Scientist: The target is the transcriptional regulator YqjI from Eubacteriales, with this sequence: MANRNLYRIEMLILKVLEEDDCYGYQLTQTIKEKTGGQIVLKEGTLYPVLYRLLDQGFITDRKELVGRRQTRVYYHLEPAGKEHLDKLIEDYYGLVDAIQCILGSR

The starting minibinder is: QSSSELKEILFNAFFTVYLELKEEGEDPSLSAEEFELALEEAERMASRGDDPEDAWRFAYDFVSRFFREVARRRRRRRRREDD

Computed backbone of the complex, before any changes:
């Protein structure tokens, strides 16, 4: 379980939000499209991550009315979240570089 | 496609209810099993709608009741009371 993914799902979410505010479904579609279908986040995976990011103050949410009654929840990247994103990216490439030290040695 | 639109409506309903419960101070947590059950039932409810507004409303009404029932059962389990 601990090593299933070499990346943090929150890194992908925060990176998408860095470009534009998004609602939940839009996040899944954007990640799917940008990764050529390689990464498809399910609802059950996405919502706990978003709720944690909200609790940590890395993102904020807002309801928006669509049509007469339907609502969407949009998410916005906060300055603290941007700092966290930069650290996640740094940690990710640091790990890739460390592993490369082994894979590239003969 | 129609299933893609329905999935978006279900997402919107779920996230809206979660936000509202959180603002009310309730525990909106669901287990993976509870989430999958709620999603299947919400999809059936949404499918009864003739347009996106009705589909969303049917899904939202069900999801709101489902989240609250789970929270209620969790409180009863902790207290071990019978009604």

Every structure and every effect on binding discussed here comes from computational prediction, and none is measured.

The first step is E53->D. In the binder's third helix, E53 hydrogen-bonds to the backbone of target loop residues R68, R69 and Q70. What happens?

Colleague: Predicted binding is essentially unchanged, so the starting design remains the parent sequence. The shorter aspartate only grazes the loop, which suggests those hydrogen bonds are dispensable.

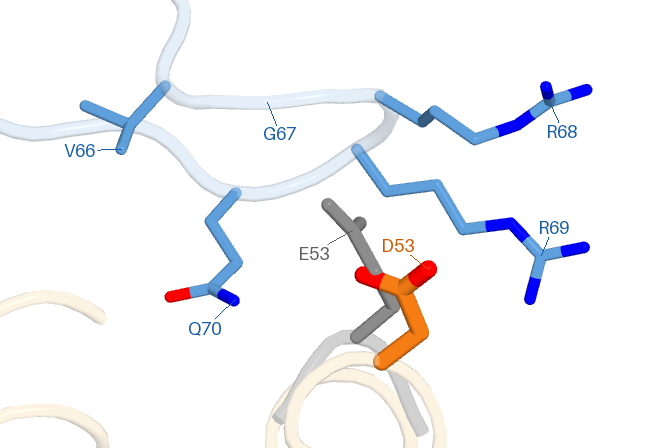
E53->D near target V66 to Q70, with the old side chain gray, the new one orange and target residues blue. The close-ups each come from a single predicted structure, whose polar contacts are dashed; only those that persist from model to model count as bonds in the text.

Scientist: Next come N12->S and F15->W together, in the first helix. N12 hydrogen-bonds to target Q70 and touches R72, while F15 rests against target Y47, L50 and V73.

Colleague: The pair is predicted to weaken binding greatly and is dropped. The binder has no reliable placement. Serine may be too short or tryptophan too bulky, but their effects cannot be separated.

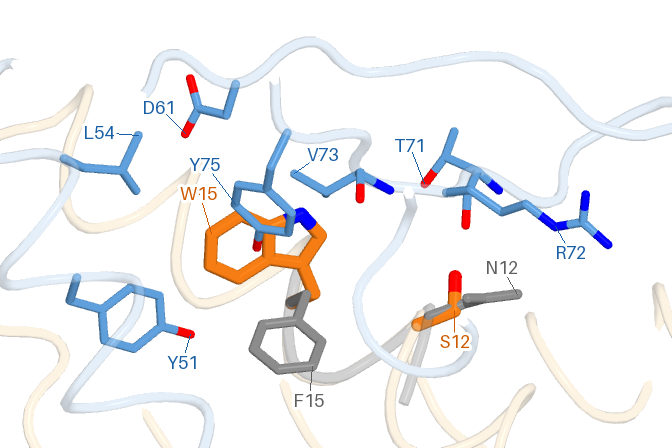
N12->S and F15->W overlaid on the parent's pose, with target Y51, L54, D61, T71, R72, V73 and Y75.

Scientist: What about F35->M? This second-helix ring lies against target E43, G44 and Y47.

Colleague: Predicted binding is reduced, and F35 stays. The binding arrangement becomes uncertain, perhaps because flexible methionine covers that target helix less well than a flat ring.

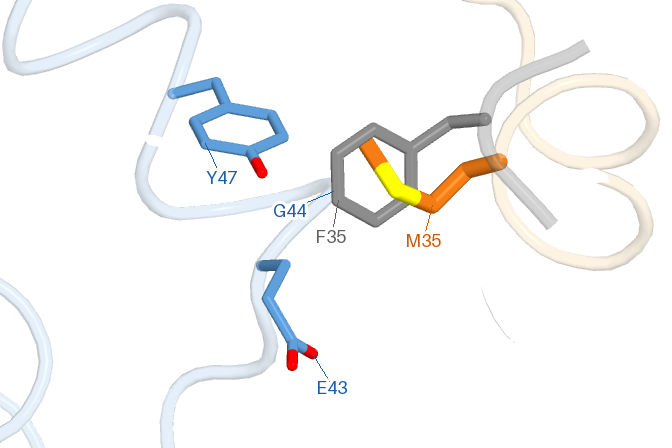
F35->M beside target E43, G44 and Y47.

Scientist: E53->S returns to the glutamate that contacts the target's R68 to Q70 loop. How does serine fare?

Colleague: Predicted binding falls sharply, so E53 is retained. No dependable pose emerges. Since aspartate is tolerated, negative charge near the target's arginines probably matters more than reach.

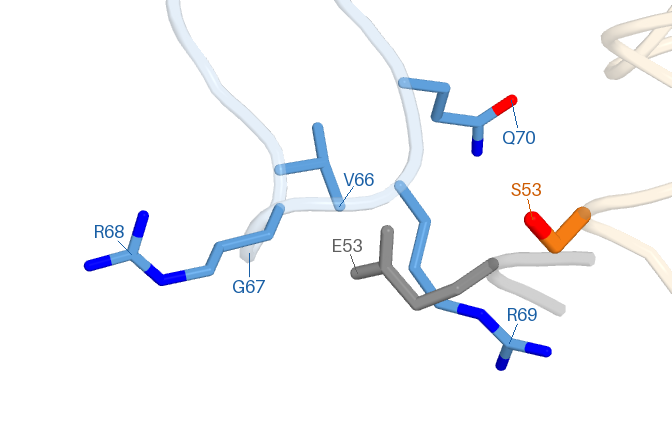
E53->S beside target V66 to Q70.

Scientist: F15->E puts an acid in place of the first-helix ring that meets target Y47, L50 and V73.

Colleague: That is predicted to strengthen binding, and it enters the parent sequence. E15 still touches target Y47 and V73, and adds hydrogen bonds to Y75 and the G24 backbone. Binder F11 gains contact with target Y47, while binder S4 loses a hydrogen bond to target Y25. This seemingly hydrophobic site apparently offers hydrogen-bond donors that phenylalanine cannot use.

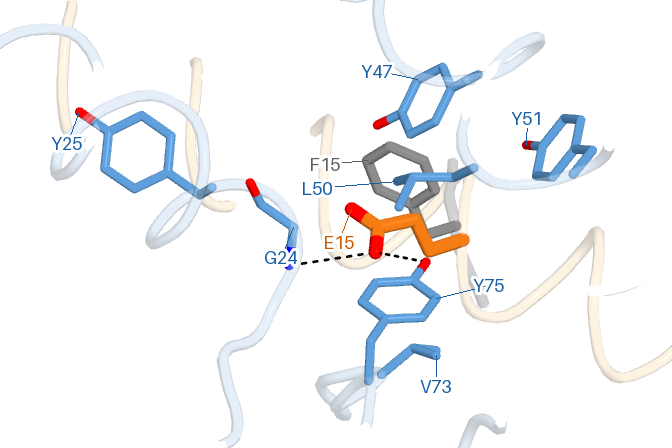
F15->E among target G24, Y25, Y47, L50, Y51, V73 and Y75.

Scientist: And F66->M, at a third-helix position with no lasting target contact?

Colleague: Predicted binding is reduced, so the edit is left behind. M66 also stays off the target, although binder L39 picks up contact with target E43. The contacts don't explain the loss; the ring may support the binder's own fold.

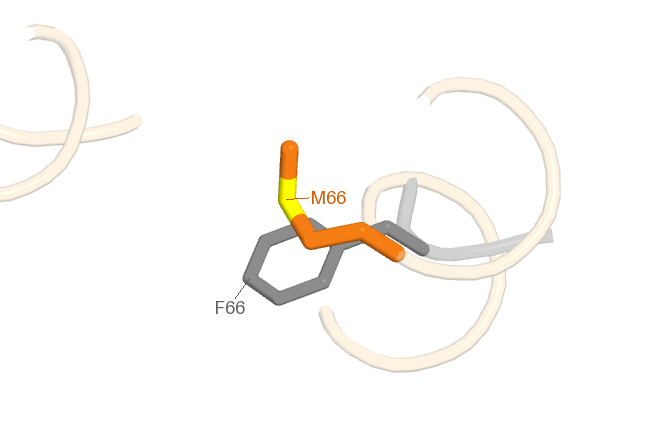
F66->M, with no target residue near enough to draw.

Scientist: The next step is F11->R, in the first helix. F11 nestles among target G24, Y25, T28, E43, L46 and Y47.

Colleague: It is predicted to weaken binding severely and is discarded. The binder can no longer be placed with confidence. Even with target E43 nearby, burying arginine's charge in this pocket is probably costly.

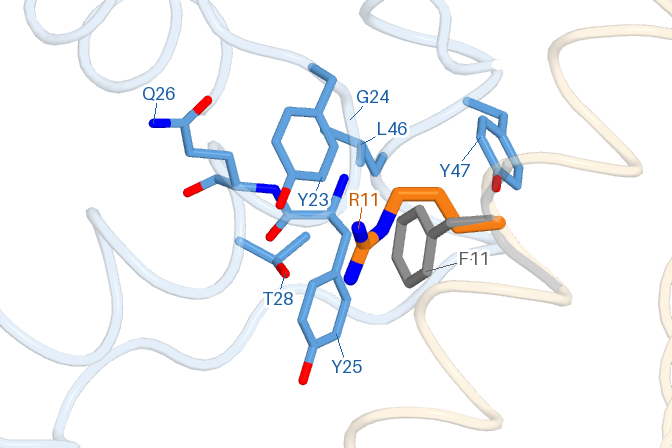
F11->R overlaid on the parent's pose, with target Y23, G24, Y25, Q26, T28, L46 and Y47.

Scientist: What does E53->L do? In the current parent sequence, E53 hydrogen-bonds to the backbone of target R68 and R69.

Colleague: Predicted binding is greatly reduced, and glutamate stays. The pose is again uncertain. Both uncharged replacements fare badly while aspartate holds up, which supports a need for negative charge.

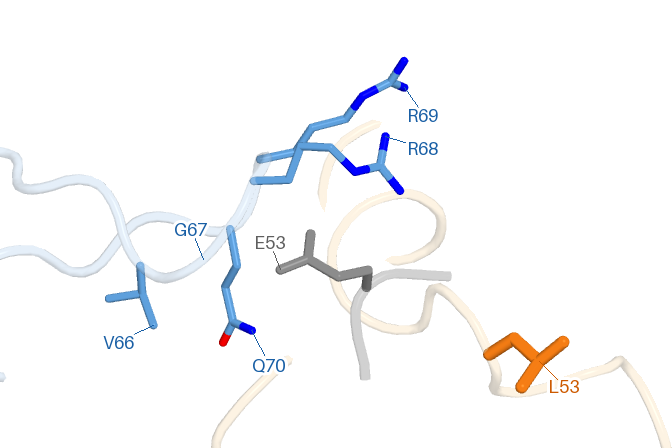
E53->L overlaid on the parent's pose, beside target V66 to Q70.

Scientist: One helical turn along is W56->Q. The tryptophan leans on target R69 and Q70.

Colleague: A large loss of binding is predicted, so W56 is kept. No trustworthy arrangement appears with glutamine, which likely lacks the broad surface that tryptophan offers this loop.

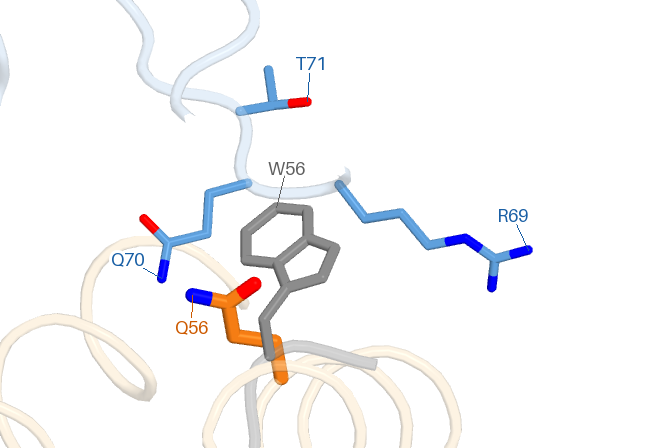
W56->Q beside target R69, Q70 and T71.

Scientist: How about E8->L? In the first helix, E8 touches target Y23 and Y25, hydrogen-bonds to Y23 and forms a salt bridge with R72.

Colleague: Leucine is predicted to weaken binding greatly and is not adopted. It still touches both tyrosines but makes neither polar interaction, a likely cause of the loss. Binder S4 also loses its backbone hydrogen bond to target Y25. Binder A32 meets target G44, and binder E36 approaches the like charge of target E43.

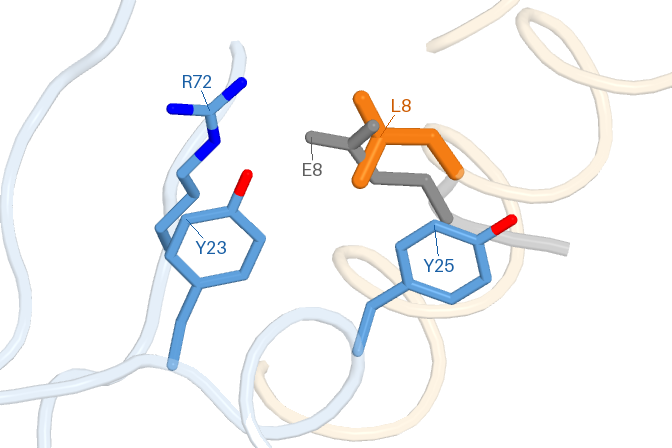
E8->L beside target Y23, Y25 and R72.

Scientist: And E8->M, replacing that same partner of target Y23, Y25 and R72?

Colleague: Predicted binding is reduced, though less severely, and E8 stays. Methionine likewise keeps only the packing against the tyrosines. The binder's S4 backbone bond goes again, and its F11 loses contact with target G24 and T28. Both variants suggest that packing cannot substitute for this carboxylate.

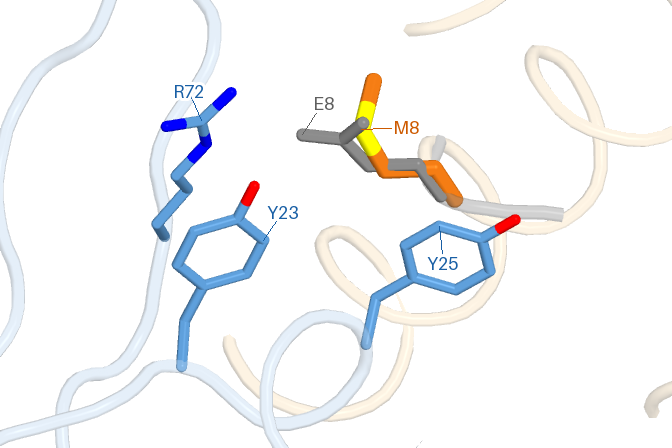
E8->M beside target Y23, Y25 and R72.

Scientist: Next is K22->R, in the first helix. K22 pairs with target D61 in the starting design, but has no stable partner in the current parent sequence.

Colleague: Predicted binding is improved, and the edit is carried forward. R22 forms a salt bridge with target D61, and binder L19 gains contact with target R62. Arginine's longer reach and broad charged group may hold the aspartate more steadily.

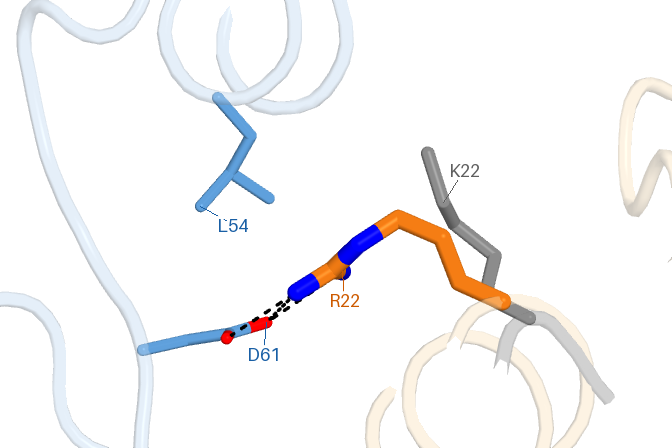
K22->R near target L54 and D61.

Scientist: This step combines F11->M and E36->L. F11 occupies the pocket of target G24, Y25, T28, E43, L46 and Y47, while E36, in the second helix, has no persistent target contact.

Colleague: Together they are predicted to strengthen binding, and both join the parent sequence. M11 touches target G24, Y25 and E43, and L36 has no regular partner. Binder E20 gains packing against target K63 and binder W56 against target T71, while the binder's S4 backbone bond is lost. Unlike arginine, methionine keeps position 11 nonpolar, and leucine may ease repulsion from target E43. Neither edit can be credited alone.

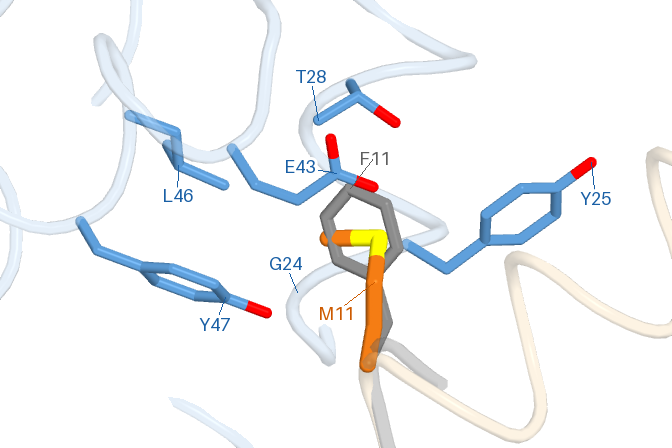
F11->M among target G24, Y25, T28, E43, L46 and Y47.

Scientist: What of L19->A with D51->S? L19, in the first helix, covers target strand residues D61, R62, K63 and V73. D51 sits in a binder loop without sustained target contact.

Colleague: Predicted binding is reduced, so neither is kept. A19 only skims the strands, and S51 remains unengaged. Binder E53 loses hold of target R68, and binder T16 trades its hydrogen bond to target T71 for packing, although binder E23 gains a salt bridge with target K63. Losing leucine's bulk is a plausible cause, but the loop edit could contribute.

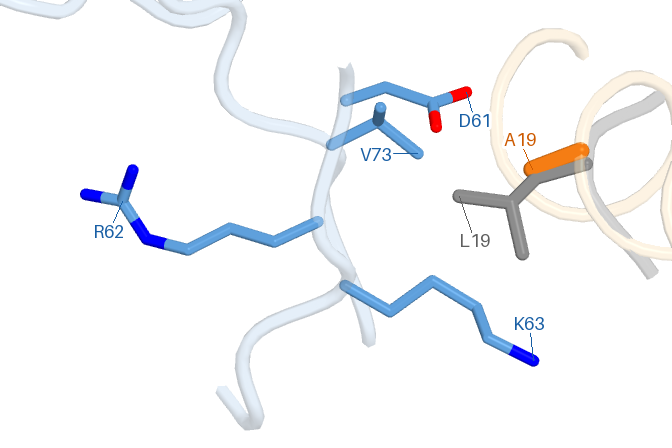
L19->A beside target D61, R62, K63 and V73.

Scientist: R57->D reverses a third-helix charge that sits close to the similarly positive target R69. What follows?

Colleague: Predicted binding is about the same, and the parent sequence keeps R57. D57 does touch target R69 and form a salt bridge with it. The cost of pulling water away from both charges may cancel the gain.

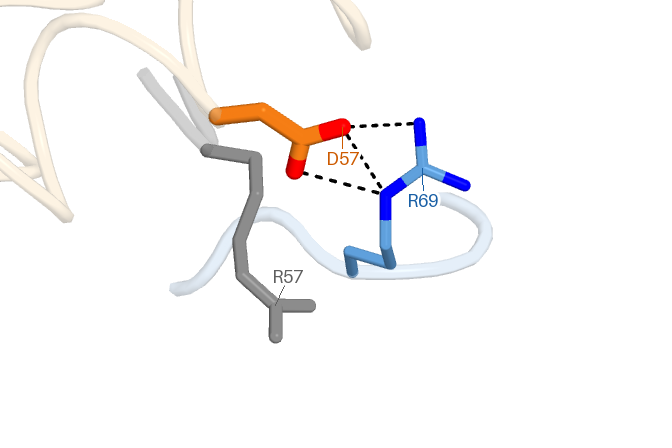
R57->D beside target R69.

Scientist: And Y60->E? This third-helix tyrosine makes no consistent contact with the target.

Colleague: It is predicted to weaken binding greatly, so Y60 stays. E60 has no steady partner either, but binder N12 loses target Q70 and R72, and binder T16 swaps its hydrogen bond to target T71 for packing. Binder E53 gains a salt bridge with target R69. The tyrosine may help position the first helix from within the binder.

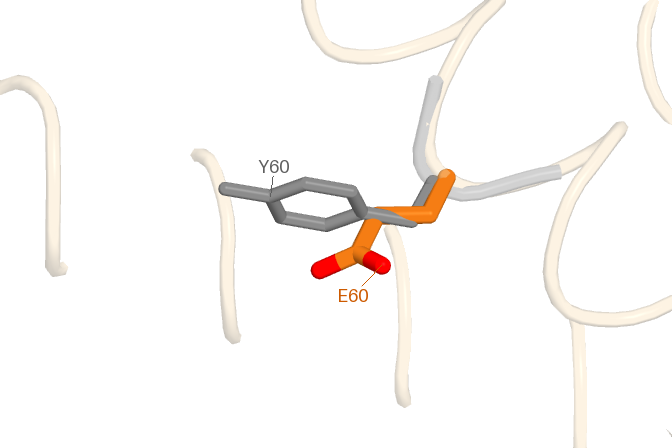
Y60->E, with no target residue near enough to draw.

Scientist: Which design comes out best overall?

Colleague: It carries F15->E, K22->R, F11->M and E36->L, with a confidently modelled interface and predicted binding far better than at the start. Its sequence is: QSSSELKEILMNAFETVYLELREEGEDPSLSAEEFLLALEEAERMASRGDDPEDAWRFAYDFVSRFFREVARRRRRRRRREDD

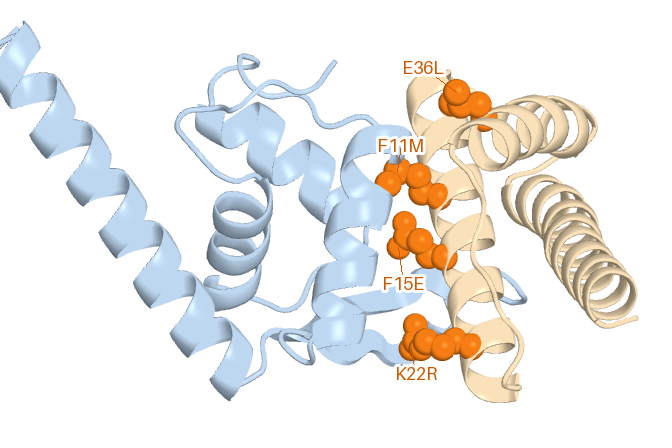
The final complex, with the target pale blue, the binder pale orange and side chains that differ from the start as orange spheres.

Scientist: So what does this target want from a binder?

Colleague: The predictions favor a first helix that mixes well-placed charges with nonpolar packing. Binder E8 engages target Y23 and R72, binder E15 hydrogen-bonds to target G24, Y47 and Y75, and binder R22 pairs with target D61. Position 11 suits a nonpolar side chain, and position 19 probably needs leucine's bulk. On the other helices, the predictions favor an aromatic ring at 35 against the target's E43 to Y47 stretch, plus an acid at 53 and tryptophan at 56 for its arginine-bearing loop.

They disfavor removing the binder's negative charge at 8 or 53, putting arginine at 11, or combining serine at 12 with tryptophan at 15. Binder Y60 and F66 appear worth preserving despite lacking steady target contacts, while an added salt bridge at 57 brings no clear predicted benefit.